# Interface chemistry of a minibinder against an Arthrobacter DUF2690 protein

The starting design was a 74-residue minibinder that laid its second helix across a group of strands in the target, a DUF2690 domain-containing protein from Arthrobacter. All structures and binding effects described here were predicted by computation, and none was measured.

Target sequence: MWKRKAVAALILAGGMALGLPTGAQAAPAHHPLEGTDPTATGCNIGAYVVKSWDMRNAVYNEVQGLAQLVYSPACGMNWVNVYGFTSGNSYRVVMHGHAEGSSFYETAVGAGGSAATLQTYAPGSTCVDVMWQISNTTSLFREGWGTSTIC

Starting binder: NMKIELNLDLSDEQYDKLMEALEPYKDYYTINDDDTLVIDTGDDDELADEIFEALIKLLWEFGDPPSDRIKVIR

Structure prediction before any mutation:
Amino acid sequence: MWKRKAVAALILAGGMALGLPTGAQAAPAHHPLEGTDPTATGCNIGAYVVKSWDMRNAVYNEVQGLAQLVYSPACGMNWVNVYGFTSGNSYRVVMHGHAEGSSFYETAVGAGGSAATLQTYAPGSTCVDVMWQISNTTSLFREGWGTSTIC
Amino acid sequence: NMKIELNLDLSDEQYDKLMEALEPYKDYYTINDDDTLVIDTGDDDELADEIFEALIKLLWEFGDPPSDRIKVIR
């Protein structure tokens, strides 16, 4: 069922992208696996780490977590893993894809935890922005952070 | 008590977009004569985090490395 909005700014079923009206309306375009789980989709099979960051706490001058950008050649998808080691902090990552239809994906863990963001389509030299941060869970202060753009 | 310092070496278009994005937070920032913007939310660390996230995302849309432009000061 197709719904007409009062303005021609739609978010419509992806199958209409090639036939959609032009002018004041733009249909979003994105990869079918955009924003999905890398394990549930099988994209994690054969994936490899492209870049790693030691998450250094600037207050204590010590590495307290690990962030990894992972690429799936089978799917053309990227995601970020995060691992937290040291008690008392939250270890968070944010990923932003540069391809059309990409979004911001994030996850966070405590000590002893690990997680992966949802994935974004960024094959070949398509860039991804990554931020990692360490926040103190008691004071809610940011105790370390960094960003990179990987192409 | 997080303070955020932002370098304003931006194009006119980027500066206008920054000011638009910061309009909800106008009571919390000062623009210094050395072209830096300082955000101070006092004890409201949740608001400081909110503003920090907005700045990161905006700088990424500009294609600017946020680590080159933002300092977080305790």

On helix 2, binder Phe52 and Ile56 rested on target Met131 and Trp145, while binder Trp60 covered a patch including target Val94, His96 and Phe104. Binder Asp49 and Glu53 formed salt bridges with target Arg142 and Arg92, respectively. The loop after the helix met target Thr147, and strand 4 lay against target Trp145. Each variant was built on and compared with the best design so far, termed the reference.

## Helix 2 and the target's strands

All told, the F52L, E53K, K57N variant was predicted to bind much more weakly. It gave no reliable pose. The edits shrank the side chain on target Trp145, shortened the one on target Phe104, and replaced the acidic partner of target Arg92 with a like charge, any of which could have contributed.

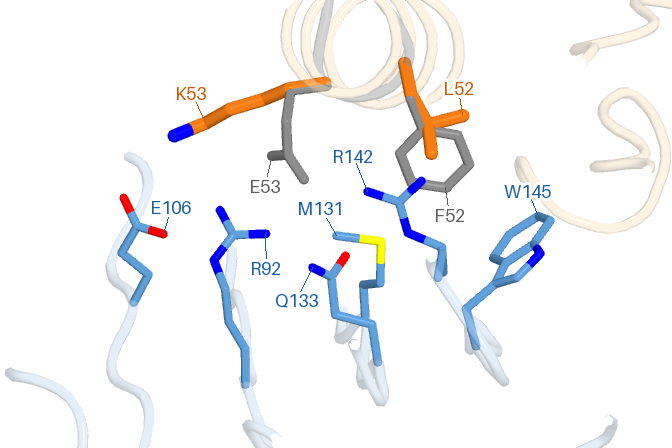
F52L and E53K laid onto the reference pose near target Arg92, Met131 and Trp145, with old side chains gray, new ones orange and target residues blue. Each close-up shows one of several predicted models, with close polar atoms joined by dashes; the discussion ignores those that don't recur across predictions.

The F52Y, I56F, P66H variant was expected to bind far less tightly than the reference. No dependable complex emerged. Larger side chains may have crowded the surface at target Met131, Trp145 and Thr147, which the original residues already contacted.

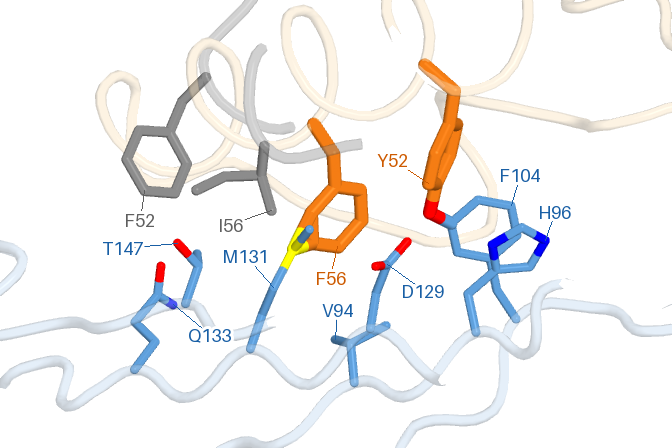
I56F and F52Y with target Val94, Met131 and Gln133.

The E53M variant was modelled as a much better binder and became the reference. Glu53 had paired with target Arg92, whereas methionine packed against Arg92, Val94 and Met131. The pose shifted, and binder Asp49 took up a salt bridge to Arg92. A flexible nonpolar chain apparently suited this partly hydrophobic site, with the arginine still paired.

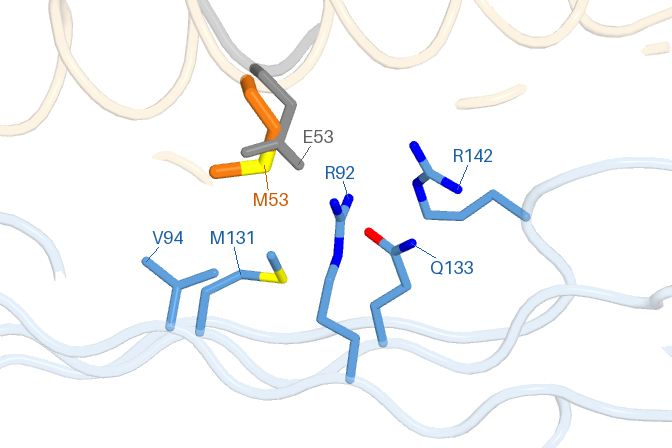
E53M with target Arg92, Val94 and Met131.

## The ends of helix 2 and the adjoining loop

When E46L, A48Q and S67Q were introduced, predicted binding weakened sharply. The binder could not be placed with confidence. Its Glu46 and Ala48, early in helix 2, had made no steady contact, while its loop residue Ser67 had touched target Trp145 and hydrogen-bonded to Thr147. These contacts did not explain the loss.

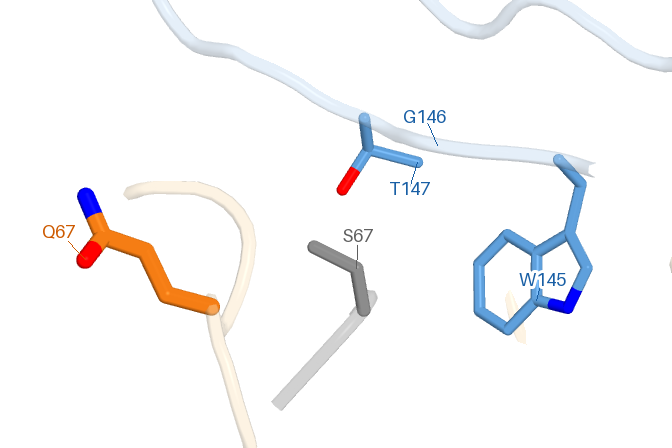
S67Q laid onto the reference pose beside target Trp145, Gly146 and Thr147.

With M2W, W60D and P66L, binding was expected to fall far below that of the reference. The pose was again uncertain. Binder Met2 had touched target Phe141 and Arg142, and binder Pro66 had touched target Thr147. A plausible culprit was W60D, which exchanged a broad aromatic ring for a small acid near target Asp129, although it was not tested alone.

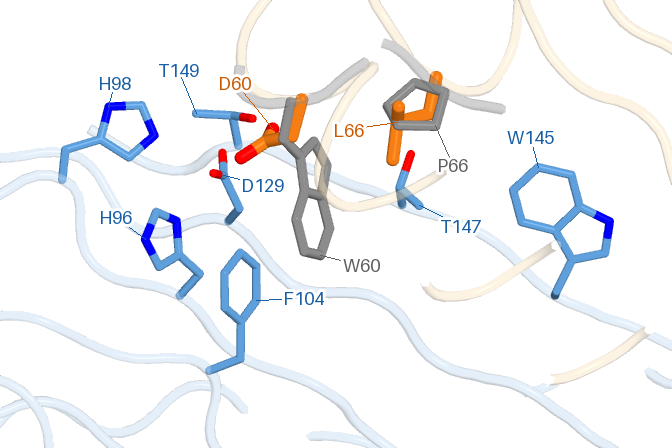
W60D and P66L laid onto the reference pose near target His96, Phe104, Asp129 and Thr147.

In silico, D45A, P65N and S67Q raised affinity, and all three were carried forward. Ala45 packed on target Leu140, where the aspartate had only grazed the surrounding loop. Asn65 turned a glancing contact into a hydrogen bond with target Thr147. Gln67 retained backbone hydrogen bonding to Thr147 and extended its packing to Gly146, although binder Trp60 lost touch with Thr147. Credit could not be divided, but S67Q was evidently acceptable in this company.

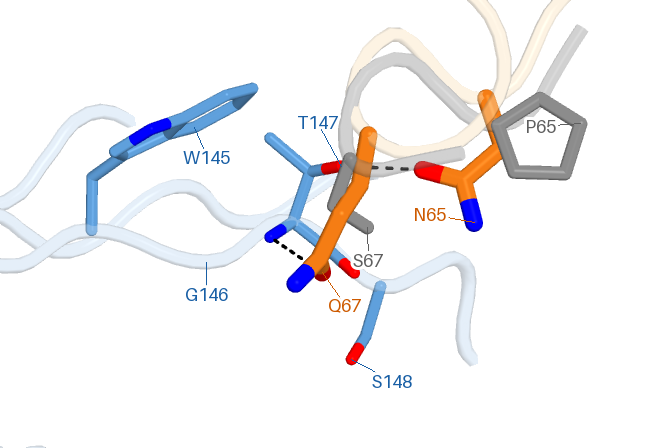
S67Q and P65N with target Trp145, Gly146, Thr147 and Ser148.

Overall, the M53Q, W60I, E61L variant bound much more weakly in the model. Gln53 gained a hydrogen bond to target Gln133 but left Met131. Ile60 no longer reached target Val94, Val130 or Met131, and new packing of Leu61 on target Phe104 did not compensate. Polar contacts seemed a poor substitute for nonpolar coverage around Met131.

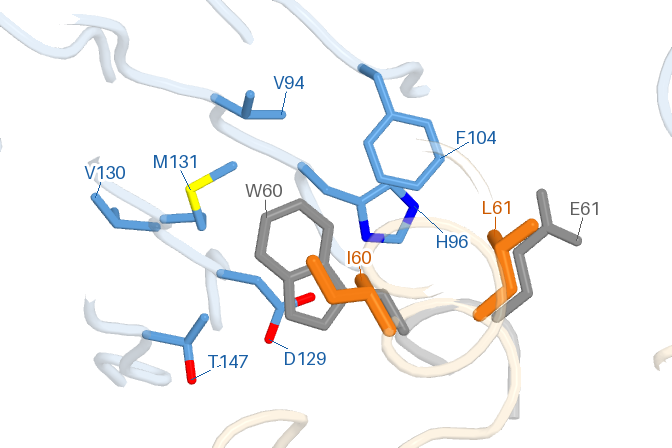
W60I and E61L with target Val94, His96, Phe104 and Met131.

The D49N, Q67E, R74E variant was predicted to bind less tightly than the reference. Neutral Asn49 gave up the salt bridges to target Arg92 and Arg142, instead touching Gln133 and Phe141. Glu67 kept its packing but lost the hydrogen bonds to target Thr147. A new salt bridge from the binder's terminal Glu74 to target Arg142 apparently did not offset these losses.

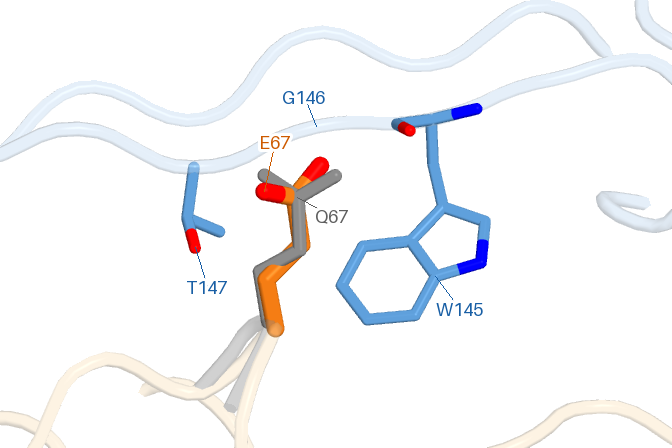
Q67E with target Trp145, Gly146 and Thr147.

## Around target Trp145 and Phe141

The V72I variant was computed to be about as good a binder as the reference, and was not retained. Both valine and isoleucine at this strand 4 position packed on target Trp145, so the extra carbon added little.

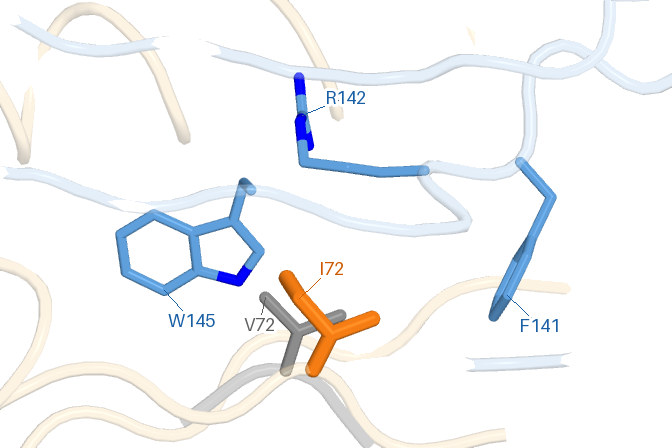
V72I with target Phe141, Arg142 and Trp145.

Introducing F52L, M53N and P66Q greatly weakened predicted binding. No trustworthy pose was found. The edits removed the ring lying on target Arg142 and Trp145, put a short polar group by target Met131, and took a rigid proline from the loop at target Thr147. Lost packing was a likely cause.

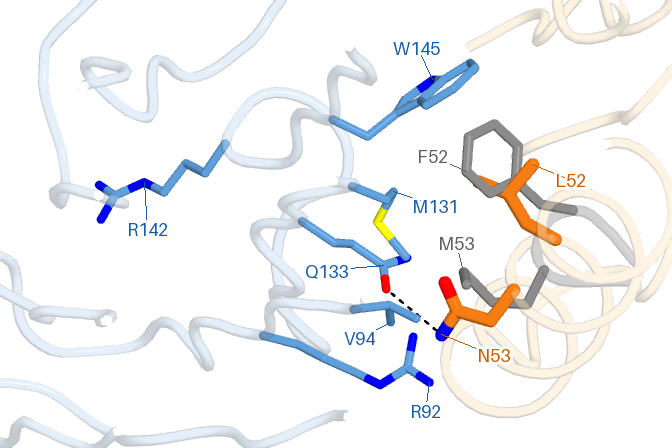
M53N and F52L with target Arg92, Met131, Arg142 and Trp145.

Once F52D, N65Q and P66A were made, binding was expected to decrease steeply. Asp52 formed a salt bridge with target Arg142, but binder Asp49 lost its own. Target Trp145 lost its packing with binder positions 52 and 72, and Ala66 only brushed the surface. Gln65 kept the hydrogen bond to target Thr147 and reached Ser148, so uncovering Trp145 seemed the more probable liability.

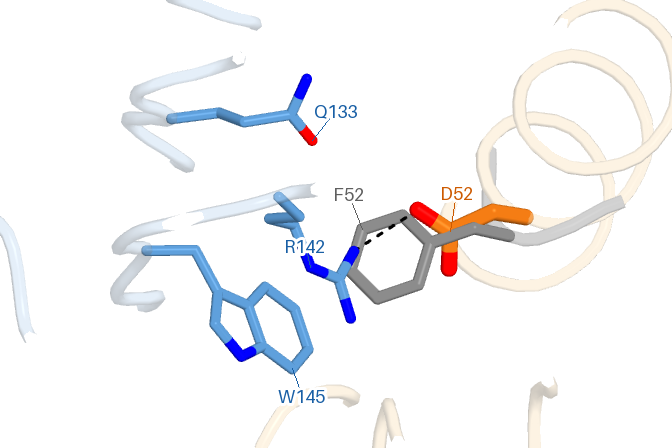
F52D with target Gln133, Arg142 and Trp145.

In silico, E46L, A48Q and V72I increased affinity, making this variant the reference. Leu46 packed on target Leu140, which glutamate had scarcely reached. Gln48, replacing an alanine with no steady contact, lay on target Phe141 and hydrogen-bonded to Arg142; binder Ala45 also gained Phe141. Ile72 stayed on target Trp145. Since V72I alone had been neutral, the helix edits probably supplied the gain. The same pair had accompanied a large predicted loss earlier, before D45A and P65N were present, suggesting a dependence on context.

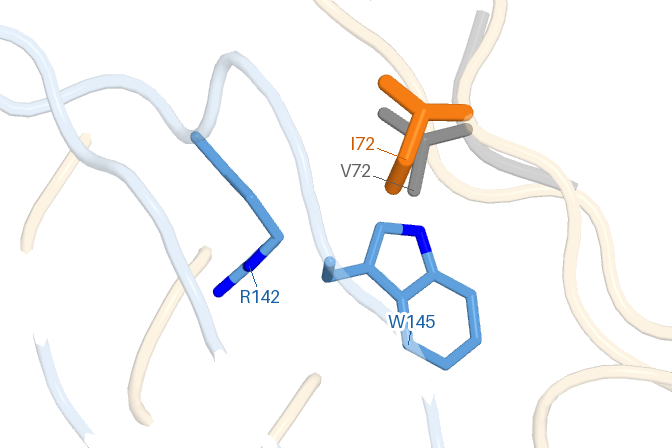
V72I with target Arg142 and Trp145.

## The periphery and the helical face

Taken together, N1Q, G42H and Q67Y gave much weaker predicted binding. The model settled on no convincing arrangement. Binder Asn1 had packed on target Phe141, which binder Gly42 had just grazed. Tyrosine may have disturbed the loop's hydrogen bonds to target Thr147, or histidine may have strained the loop that held glycine.

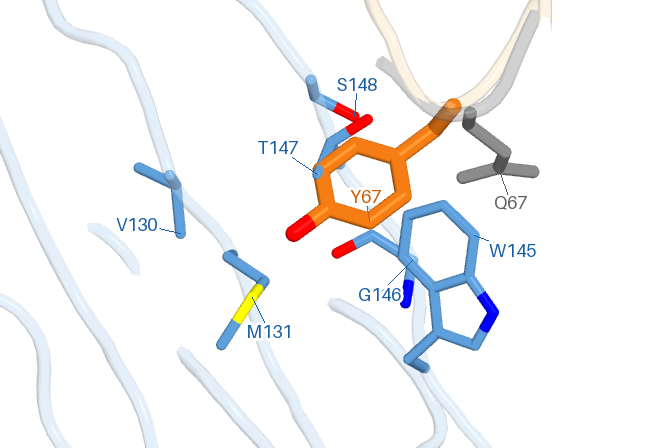
Q67Y laid onto the reference pose near target Trp145, Gly146 and Thr147.

The D16N variant was expected to bind about as well as the reference, which was kept. Neither side chain at this helix 1 position contacted the target steadily.

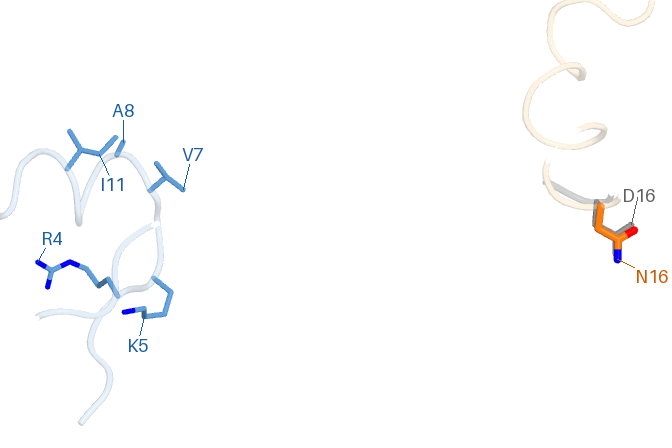
D16N with target Arg4, Lys5, Val7, Ala8 and Ile11.

The E20D, D49Y, I72M variant was modelled as a far worse binder. Position 20 made no steady contact either way. Tyr49 packed on target Arg92 and Gln133 in place of the salt bridges, and Met72 hardly reached target Trp145. The pose shifted, costing the helix contacts with target Leu140, Phe141 and Arg142. Asp49 may have helped hold this end in register.

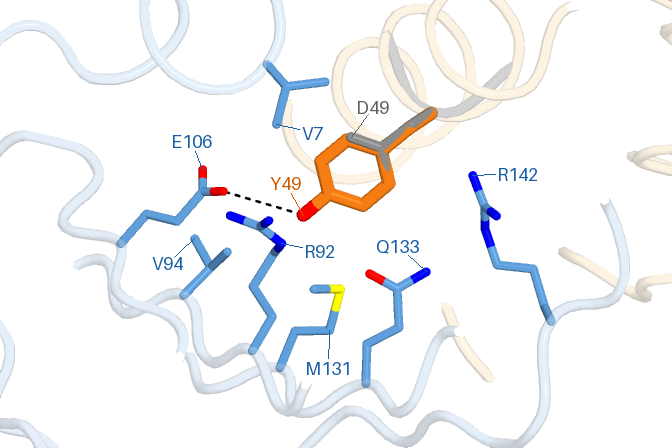
D49Y, with the old binder laid onto the new pose, near target Arg92, Gln133 and Arg142.

With L10E, I56H and W60N introduced, predicted binding weakened greatly. No credible pose remained. Binder Leu10 had made no steady target contact, though a charge there might have disturbed the fold. The other edits placed polar groups on the largely nonpolar surface around target Met131, probably undermining central packing.

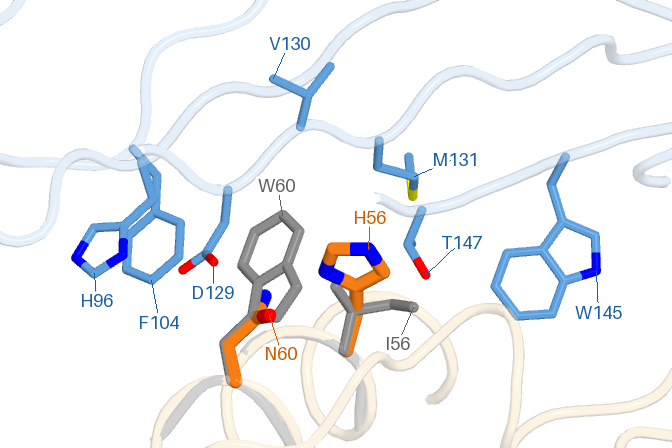
W60N and I56H laid onto the reference pose near target His96, Phe104, Met131 and Trp145.

## What the target wants from a binder

The best design carried D45A, E46L, A48Q, E53M, P65N, S67Q and V72I. Its interface was modelled with confidence, and it was predicted to bind far better than the starting design.

Final binder: NMKIELNLDLSDEQYDKLMEALEPYKDYYTINDDDTLVIDTGDDALLQDEIFMALIKLLWEFGDNPQDRIKIIR

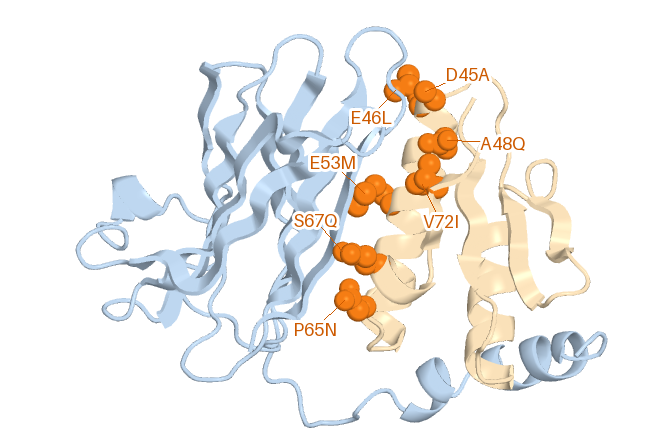
The whole final complex, with the target pale blue, the binder pale orange and side chains that differ from the start as orange spheres.

The predictions favored a hydrophobic face on helix 2: binder Phe52 and Ile56 over target Trp145, Met53 between target Arg92, Val94 and Met131, and Trp60 across the patch at target His96 and Phe104. Only E53M was isolated as a gain; support for the others came from combined edits.

Around this core, they favored an acid at binder position 49 for target Arg92 and Arg142, nonpolar residues at 45 and 46 for target Leu140, and glutamine at 48 for target Phe141 and Arg142. In the loop, Asn65 and Gln67 supplied hydrogen bonds to target Thr147, with Pro66 packed between them. Branched aliphatic residues at binder positions 70 and 72 completed the cover of target Trp145.

The predictions disfavored variants that replaced Phe52, Ile56, Trp60 or Pro66, made position 53 polar again, removed the charge at 49, or placed glutamate or tyrosine at 67. New salt bridges did not make up for lost packing or hydrogen bonds.